Scientist: The target is an alkyl sulfatase dimerization domain-containing protein from Pseudomonadota.

Target sequence: MQPISGATDVKAALTAYRDGIKSVWDQAMAGIAKGMTPDELVQTVKLPPELAKNPYLQEYYGTVAFTVRGIYAQQAGWFDGNPTHMYPLTEKDRATRLLAMTGGQANMLKSAEKALSSGDFQWVAEQADYVLAVEPHNSEARKIKADALTELGERQNNATARNYYLTVAQYLKKNP

Starting minibinder: KKIVTIVVDIDSDDDDGYESQYDAFDRALDIVDNNDDDDDDDVRLFIFQYEYGGKLYLKIILIL

Modelled complex:
Amino acid sequence: MQPISGATDVKAALTAYRDGIKSVWDQAMAGIAKGMTPDELVQTVKLPPELAKNPYLQEYYGTVAFTVRGIYAQQAGWFDGNPTHMYPLTEKDRATRLLAMTGGQANMLKSAEKALSSGDFQWVAEQADYVLAVEPHNSEARKIKADALTELGERQNNATARNYYLTVAQYLKKNP
Amino acid sequence: KKIVTIVVDIDSDDDDGYESQYDAFDRALDIVDNNDDDDDDDVRLFIFQYEYGGKLYLKIILIL
């Protein structure tokens, strides 16, 4: 993030951040009080239009979904109220069953290649993770996940999130 | 030159007094308003968002 210079612009930036953070907090807490889940909050909580367009807030705007999940975890806890999530299958056991229902690892990776070419990068990363949960060193899954994370990272305005995406993508490429 | 650093926990309402996330920004605004009036153009602000230990933070750095 580039520095902001001059007292007038500094005050405008601080005020916009204060107002943006308060708006996200107030919306999240209201949603929690109504019994909303983290997924519902992520879909519902938004910066008001004037703040969403504010040039000082564009990096923060890119992390509202992440912030909302953080607020939920701190204020309501890990459990979202759905009993299915109390004792879930392990990631490996879930992936084993899902892959069996969807034509196996080869078919999942074929589907991931199509999703990559369509620009559906988050879905590609999730599909690769089903394969990696069963076969952690599958080189095709590691490669396609790295490609998807690179694309996600290059599109992220928030520097912290971008660095996380690109660092893991680099690790996957270097350690196939 | 003076450097003021304020760390804001943006996913928690800290119940230990003055330094809620809202109070931190108001304190930063007060610091800028109370700066000597001889050169307001020298004031600089850096804001960084980061994650540590599963929590989200903002670091506010004022250079006066």

All the complexes are computed models, and the binding outcomes drawn from them are predictions rather than measurements.

What does L56S, in the binder's third strand, do?

Colleague: The prediction is about level, so the starting design remains our baseline. Leu56 rests against the target's Phe66 and Thr67, while serine keeps no steady contact. Elsewhere, binder Tyr18 meets target Ile21 and binder Gln49 meets target Thr160. Either those additions compensate, or the leucine contributes little.

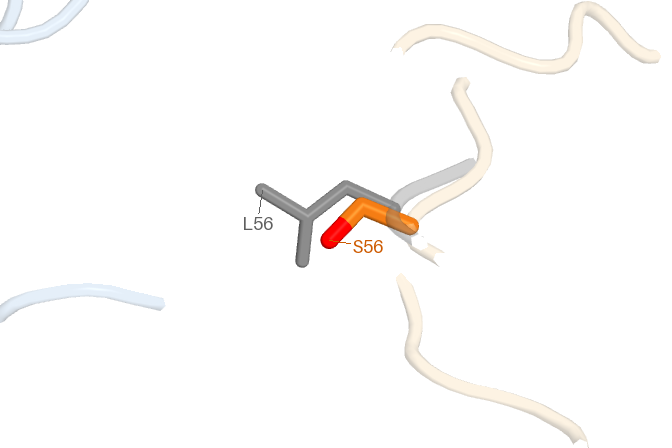
L56S, with the old side chain gray and the new one orange; target residues, otherwise blue, are too distant to appear. In every panel, a dashed line is a polar contact in that particular model; the text follows the consensus of the predictions, so the two can differ.

Scientist: What about F25I, in the first helix?

Colleague: It makes no real difference to the calculation and isn't kept. Phe25 lies against the target's Leu14, Tyr17, Arg18 and Ile21. Isoleucine reaches all but Ile21, and binder Phe48 picks up target Met1. A smaller hydrophobic side chain seems adequate here.

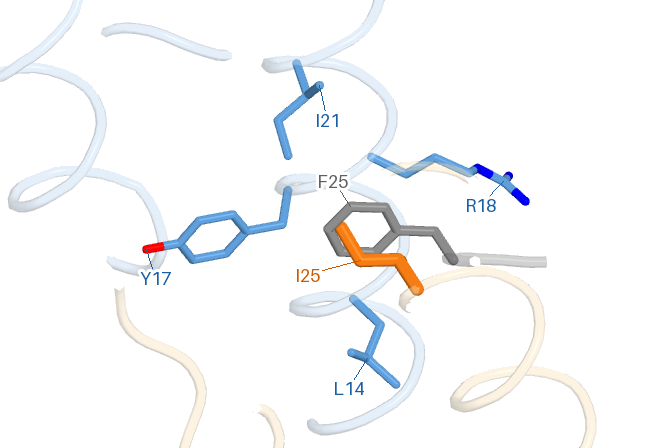
F25I beside target Leu14, Tyr17, Arg18 and Ile21.

Scientist: And D26P in that helix, together with L45P in the second strand?

Colleague: That is a large predicted loss. Asp26 formed a salt bridge with target Arg18, while Leu45 made a backbone hydrogen bond to target Ile4 and nestled against Ile4, Val10 and Leu14. Now the binder can't be placed reliably. Proline lacks a backbone NH and could disrupt either helix or strand, so the blame can't be assigned.

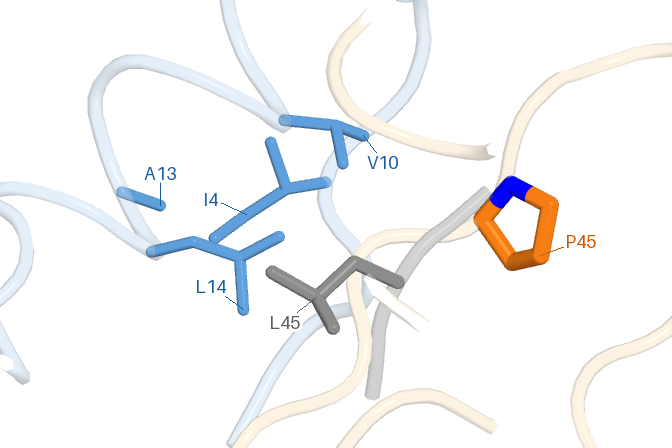
L45P laid onto the baseline pose, near target Ile4, Val10 and Leu14.

Scientist: How does L45Y fare on its own?

Colleague: It comes out behind in the prediction. The binder shifts, and Tyr45 bonds to the target backbone at Gly6 instead of Ile4, touching Ala7 and Val10 but leaving Leu14. The larger, polar-tipped ring probably doesn't fit where leucine did.

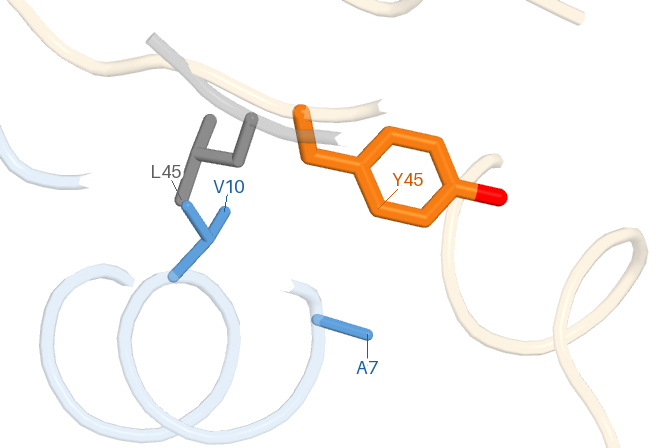
L45Y with target Ala7 and Val10.

Scientist: What happens with Y18T, in the loop before the first helix?

Colleague: The calculation favors it, and it becomes the baseline. Neither tyrosine nor threonine holds a steady contact there. Elsewhere, binder Asp11 gains a backbone hydrogen bond to target Gln75, binder Gln49 bonds to target Thr67, and binder Ile60 reaches target Leu14. The effect may be indirect, perhaps through how the loop settles.

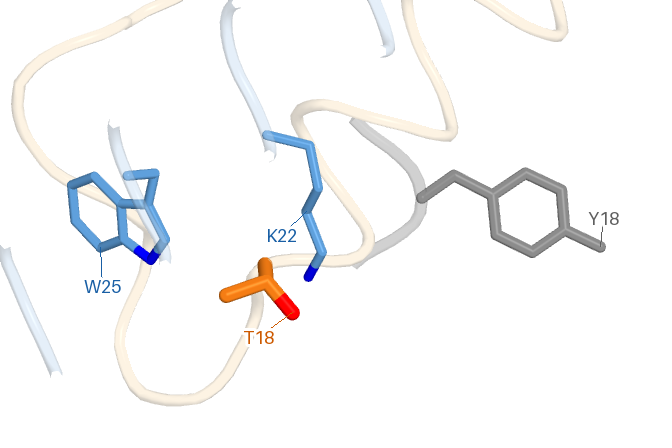
Y18T with target Lys22 and Trp25.

Scientist: Suppose Q21R in the first helix is paired with E51F in the second strand.

Colleague: The prediction is essentially unchanged, so neither is carried forward. Gln21 only grazed the target's Ile21 and Trp25, whereas arginine lies against Trp25. Phe51 replaces a glancing contact with target Tyr164 by packing against Phe66 and Thr160. However, the hydrogen bonds to target Gln75 and Thr67 disappear, so gains and losses may cancel.

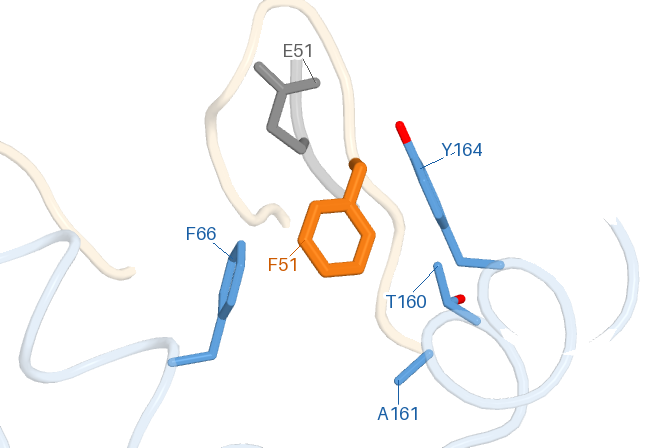
E51F among target Phe66, Thr160 and Tyr164.

Scientist: What does the calculation make of A28F, in the first helix?

Colleague: It disfavors the swap. Alanine already touches target Leu14, and phenylalanine finds no further partner. Despite some new contacts elsewhere, binder Asp11 loses the target's Ile71, Gln74 and Gln75. My inference is that bulk at this close approach nudges the distant loop out of place.

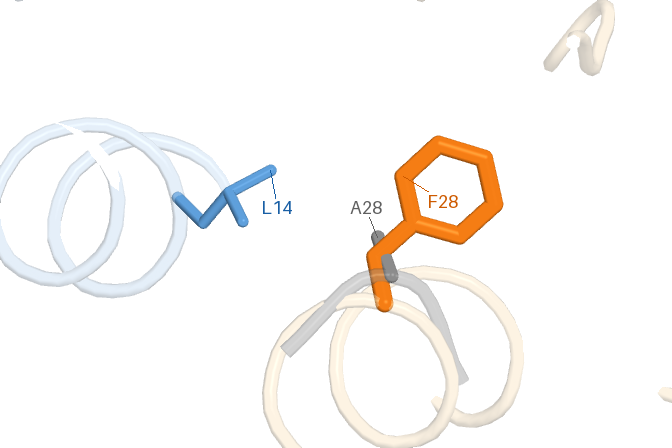
A28F facing target Leu14.

Scientist: How about D11Y in the loop, with D33G in the first helix?

Colleague: Together they give a predicted loss. Tyr11 keeps the aspartate's contacts and adds target Thr67, but Gly33 gives up the salt bridge to target Lys11. Losing that charge pair and putting flexible glycine in a helix could explain it, though neither swap is seen alone.

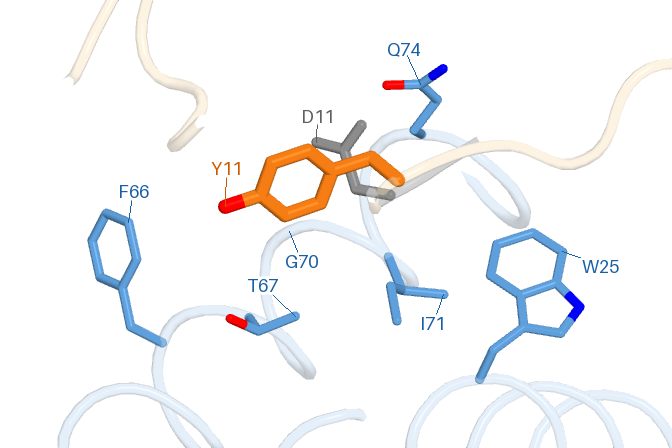
D11Y near target Thr67, Gly70, Ile71 and Gln74.

Scientist: And L29I, also in the first helix?

Colleague: It roughly ties with the baseline in the prediction and isn't adopted. Both isomers sit against the target's Lys11 and Leu14, suggesting that this spot tolerates a change in hydrophobic branching.

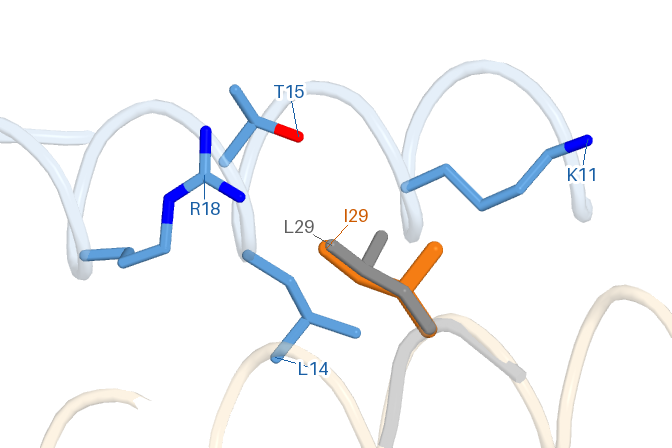
L29I alongside target Lys11, Leu14, Thr15 and Arg18.

Scientist: What comes of I47W in the second strand plus L56R in the third?

Colleague: That design falls behind in the prediction. Ile47 touched target Tyr17, and tryptophan adds Met1, Ile4 and Ala13. Arg56 keeps target Phe66 but loses Thr67. Meanwhile, the binder's loop at Ile10 and Asp11 lets go of target Ile21, Gly70 and Ile71. Either the bulk or the new charge might be responsible, but broader local contact doesn't guarantee a better design.

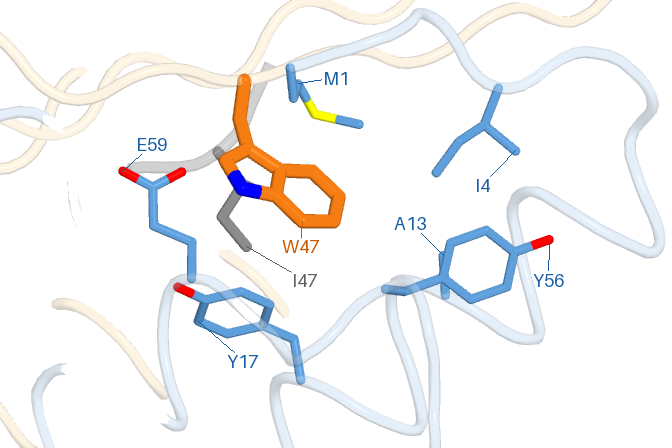
I47W with target Met1, Ile4, Ala13 and Tyr17.

Scientist: Take D13G in the loop and L45E in the second strand.

Colleague: They are strongly disfavored by the calculation. Asp13 leaned on target Trp25, which glycine hardly reaches. Glu45 retains the backbone bond and the same target neighbors, Ile4, Val10 and Leu14, but puts a charge among hydrophobic groups. Stripping water from that carboxylate is probably costly, and a looser loop may contribute too.

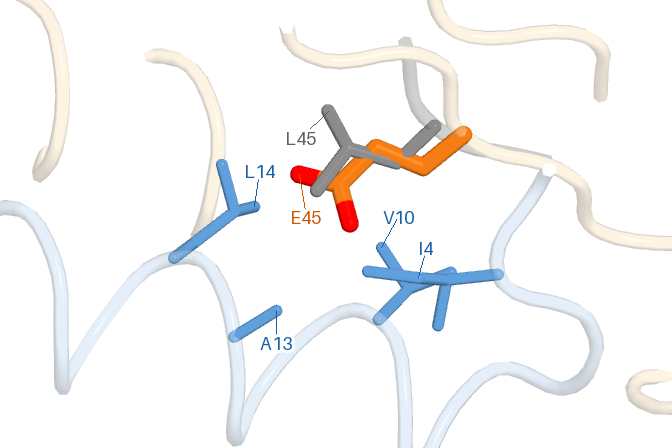
L45E amid target Ile4, Val10, Ala13 and Leu14.

Scientist: What about D37S, in the second helix?

Colleague: The predicted result is neutral, and the baseline stands. Neither residue makes lasting contact with the target, which fits a position outside the interface.

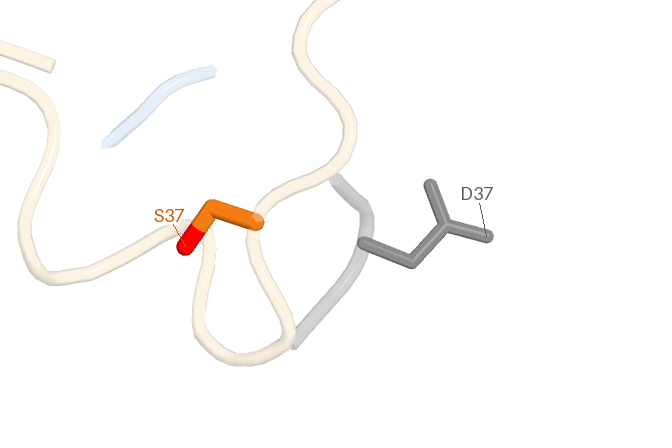
D37S, with no target residue near enough to draw.

Scientist: How do S12G in the loop and Q49P in the second strand do?

Colleague: They come out far behind in the prediction. Residue 12 only skims the target either way. Pro49 keeps a backbone hydrogen bond to target Thr160 but loses glutamine's bond to Thr67, and the binder's loop loses contacts with target Ile21, Trp25 and Gln75. Proline may distort the strand while glycine slackens the loop; their effects can't be separated.

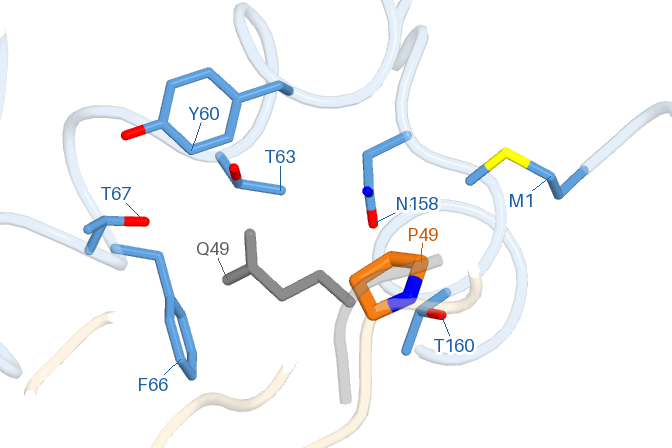
Q49P near target Thr63, Thr67, Asn158 and Thr160.

Scientist: And the neighboring swaps V43A and R44L, where a loop enters the second strand?

Colleague: The pair is a predicted loss. Ala43 preserves the backbone bond to target Gly6 and the contact with Ala7, but no longer reaches Val10. Leu44 rests on target Ser5 as arginine did, and binder Gln49 loses its bond to target Thr67. Reduced hydrophobic packing at 43 is a plausible cause, though unproven.

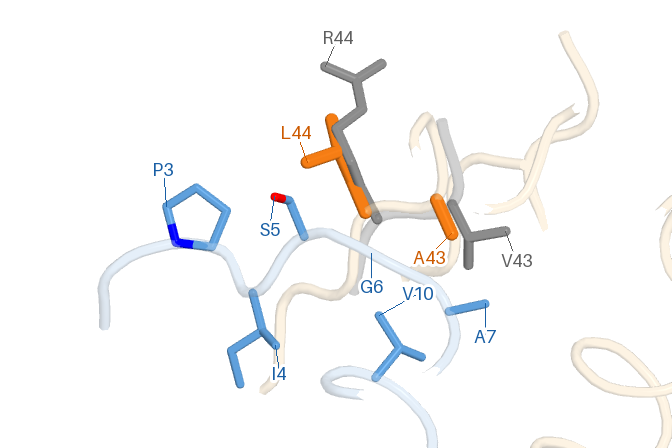
V43A and R44L along target Ser5, Gly6, Ala7 and Val10.

Scientist: What does L29P do in the first helix?

Colleague: The calculation disfavors it heavily. Leucine's packing against target Lys11 and Leu14 gives way to a complex with no dependable arrangement. Since isoleucine was tolerated here, the likely problem is proline breaking the helix that presents this face to the target.

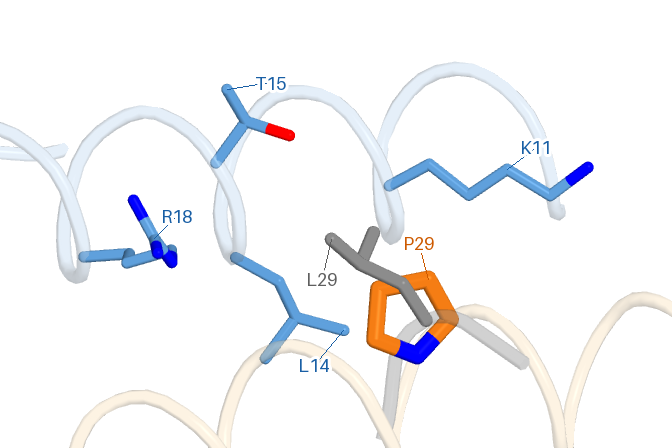
L29P laid onto the baseline pose, beside target Lys11 and Leu14.

Scientist: What about S12P in the loop with D26T in the first helix?

Colleague: This design trails the baseline in the prediction. Pro12 finds target Phe66, but the binder's neighboring Ile10 and Asp11 lose target Ile21, Gly70 and Ile71. Thr26 merely brushes target Arg18, where aspartate made a salt bridge. A reshaped loop, the missing charge pair or both could account for it.

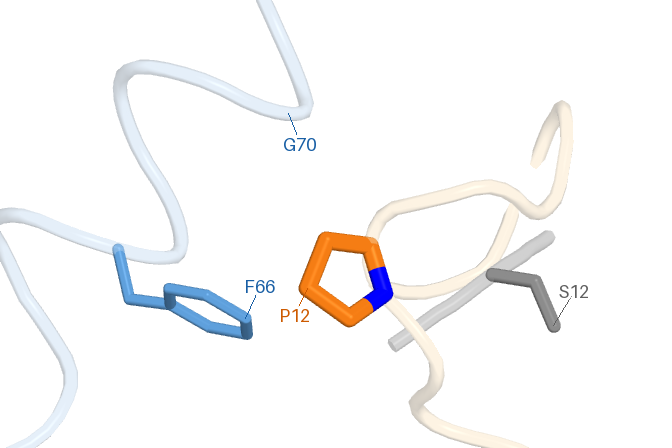
S12P with target Phe66 and Gly70.

Scientist: How does Q21R in the first helix fare with R44L in the second strand?

Colleague: It brings a predicted gain, and both swaps join Y18T in the baseline. Arg21 lies against target Trp25, which glutamine scarcely reached, possibly allowing a cation-pi interaction. Leu44 keeps the contact with target Ser5. Binder Ser12 takes over target Gln74 from binder Asp11, which also loses its bond to target Gln75. Each swap appeared earlier with a different partner and no gain, so E51F and V43A may have masked a benefit. Neither can claim the credit alone.

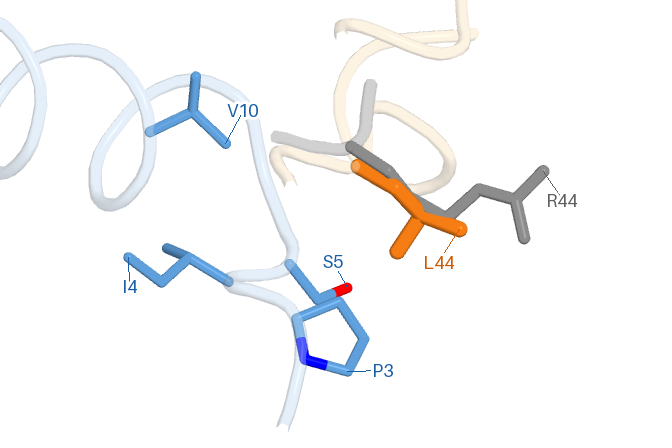
R44L next to target Pro3, Ile4, Ser5 and Val10.

Scientist: From there, what does D11S do in the loop?

Colleague: The prediction hardly moves, so Asp11 stays. Serine sits against the target's Gly70 and Ile71 just as aspartate does, which suggests the contact needs no negative charge.

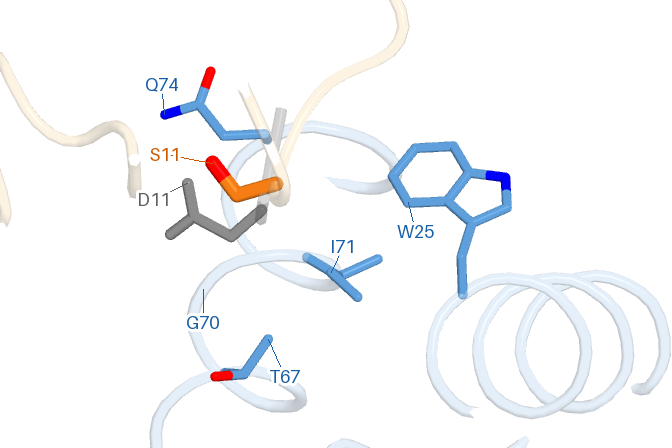
D11S near target Gly70, Ile71 and Gln74.

Scientist: And D16N in the loop, with E51F in the second strand?

Colleague: That design is disfavored by the calculation. Residue 16 has no stable target contact in either form. In this baseline Glu51 hydrogen-bonds to target Tyr164, and phenylalanine trades that for packing against Phe66. The bond was absent from the baseline when E51F first appeared, which might explain the different outcome, although the partner swap differs too.

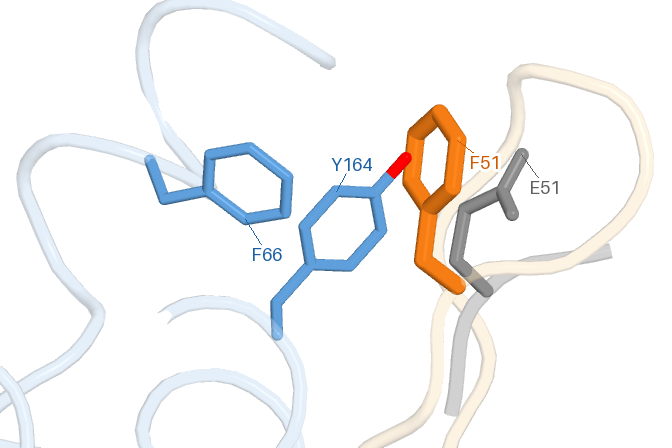
E51F with target Phe66 and Tyr164.

Scientist: Which design is best overall?

Colleague: The one carrying Y18T, Q21R and R44L. It comes out far ahead of the start in the prediction, with a confidently modeled interface.

Final sequence: KKIVTIVVDIDSDDDDGTESRYDAFDRALDIVDNNDDDDDDDVLLFIFQYEYGGKLYLKIILIL

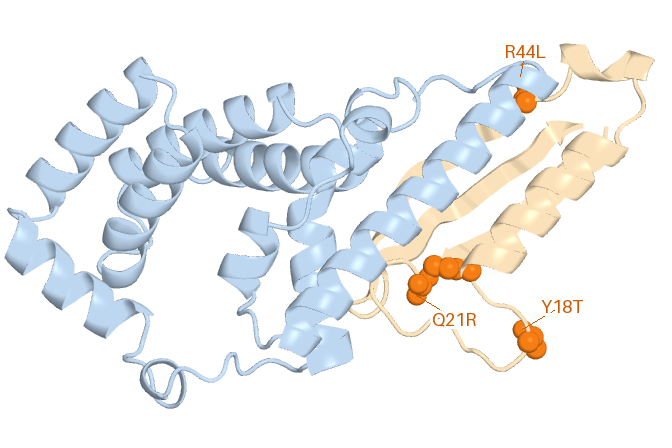
The final complex, with the target pale blue, the binder pale orange and side chains changed from the start as orange spheres.

Scientist: So what does this target want from a binder?

Colleague: The predictions favor a hydrophobic face against the target helix bearing Val10, Leu14, Tyr17 and Ile21. The binder supplies Phe25, Ala28, Leu29 and Val32 from its first helix, along with Val43, Leu45, Ile47, Leu58 and Ile60. Fit seems to matter more than size: isoleucine serves at 25 or 29, but alanine is preferred to phenylalanine at 28, and leucine to tyrosine at 45. Backbone hydrogen bonds from binder residues 40, 43 and 45 fasten this face to the target's N-terminal stretch.

Around that core, the favored designs keep Asp26 and Asp33 opposite the target's Arg18 and Lys11. The best also has Arg21 against target Trp25, Glu51 bonded to target Tyr164, leucine at 44 and threonine at 18. Apart from Thr18, the evidence for these comes from paired swaps. Binder positions 11, 37 and 56 each accept serine.

The predictions argue against proline in the binder's first helix or second strand, and, less directly, against a charge at 45 or a smaller side chain at 43. They also discourage added bulk that wins local contacts while the loop around binder Asp11 loses its own.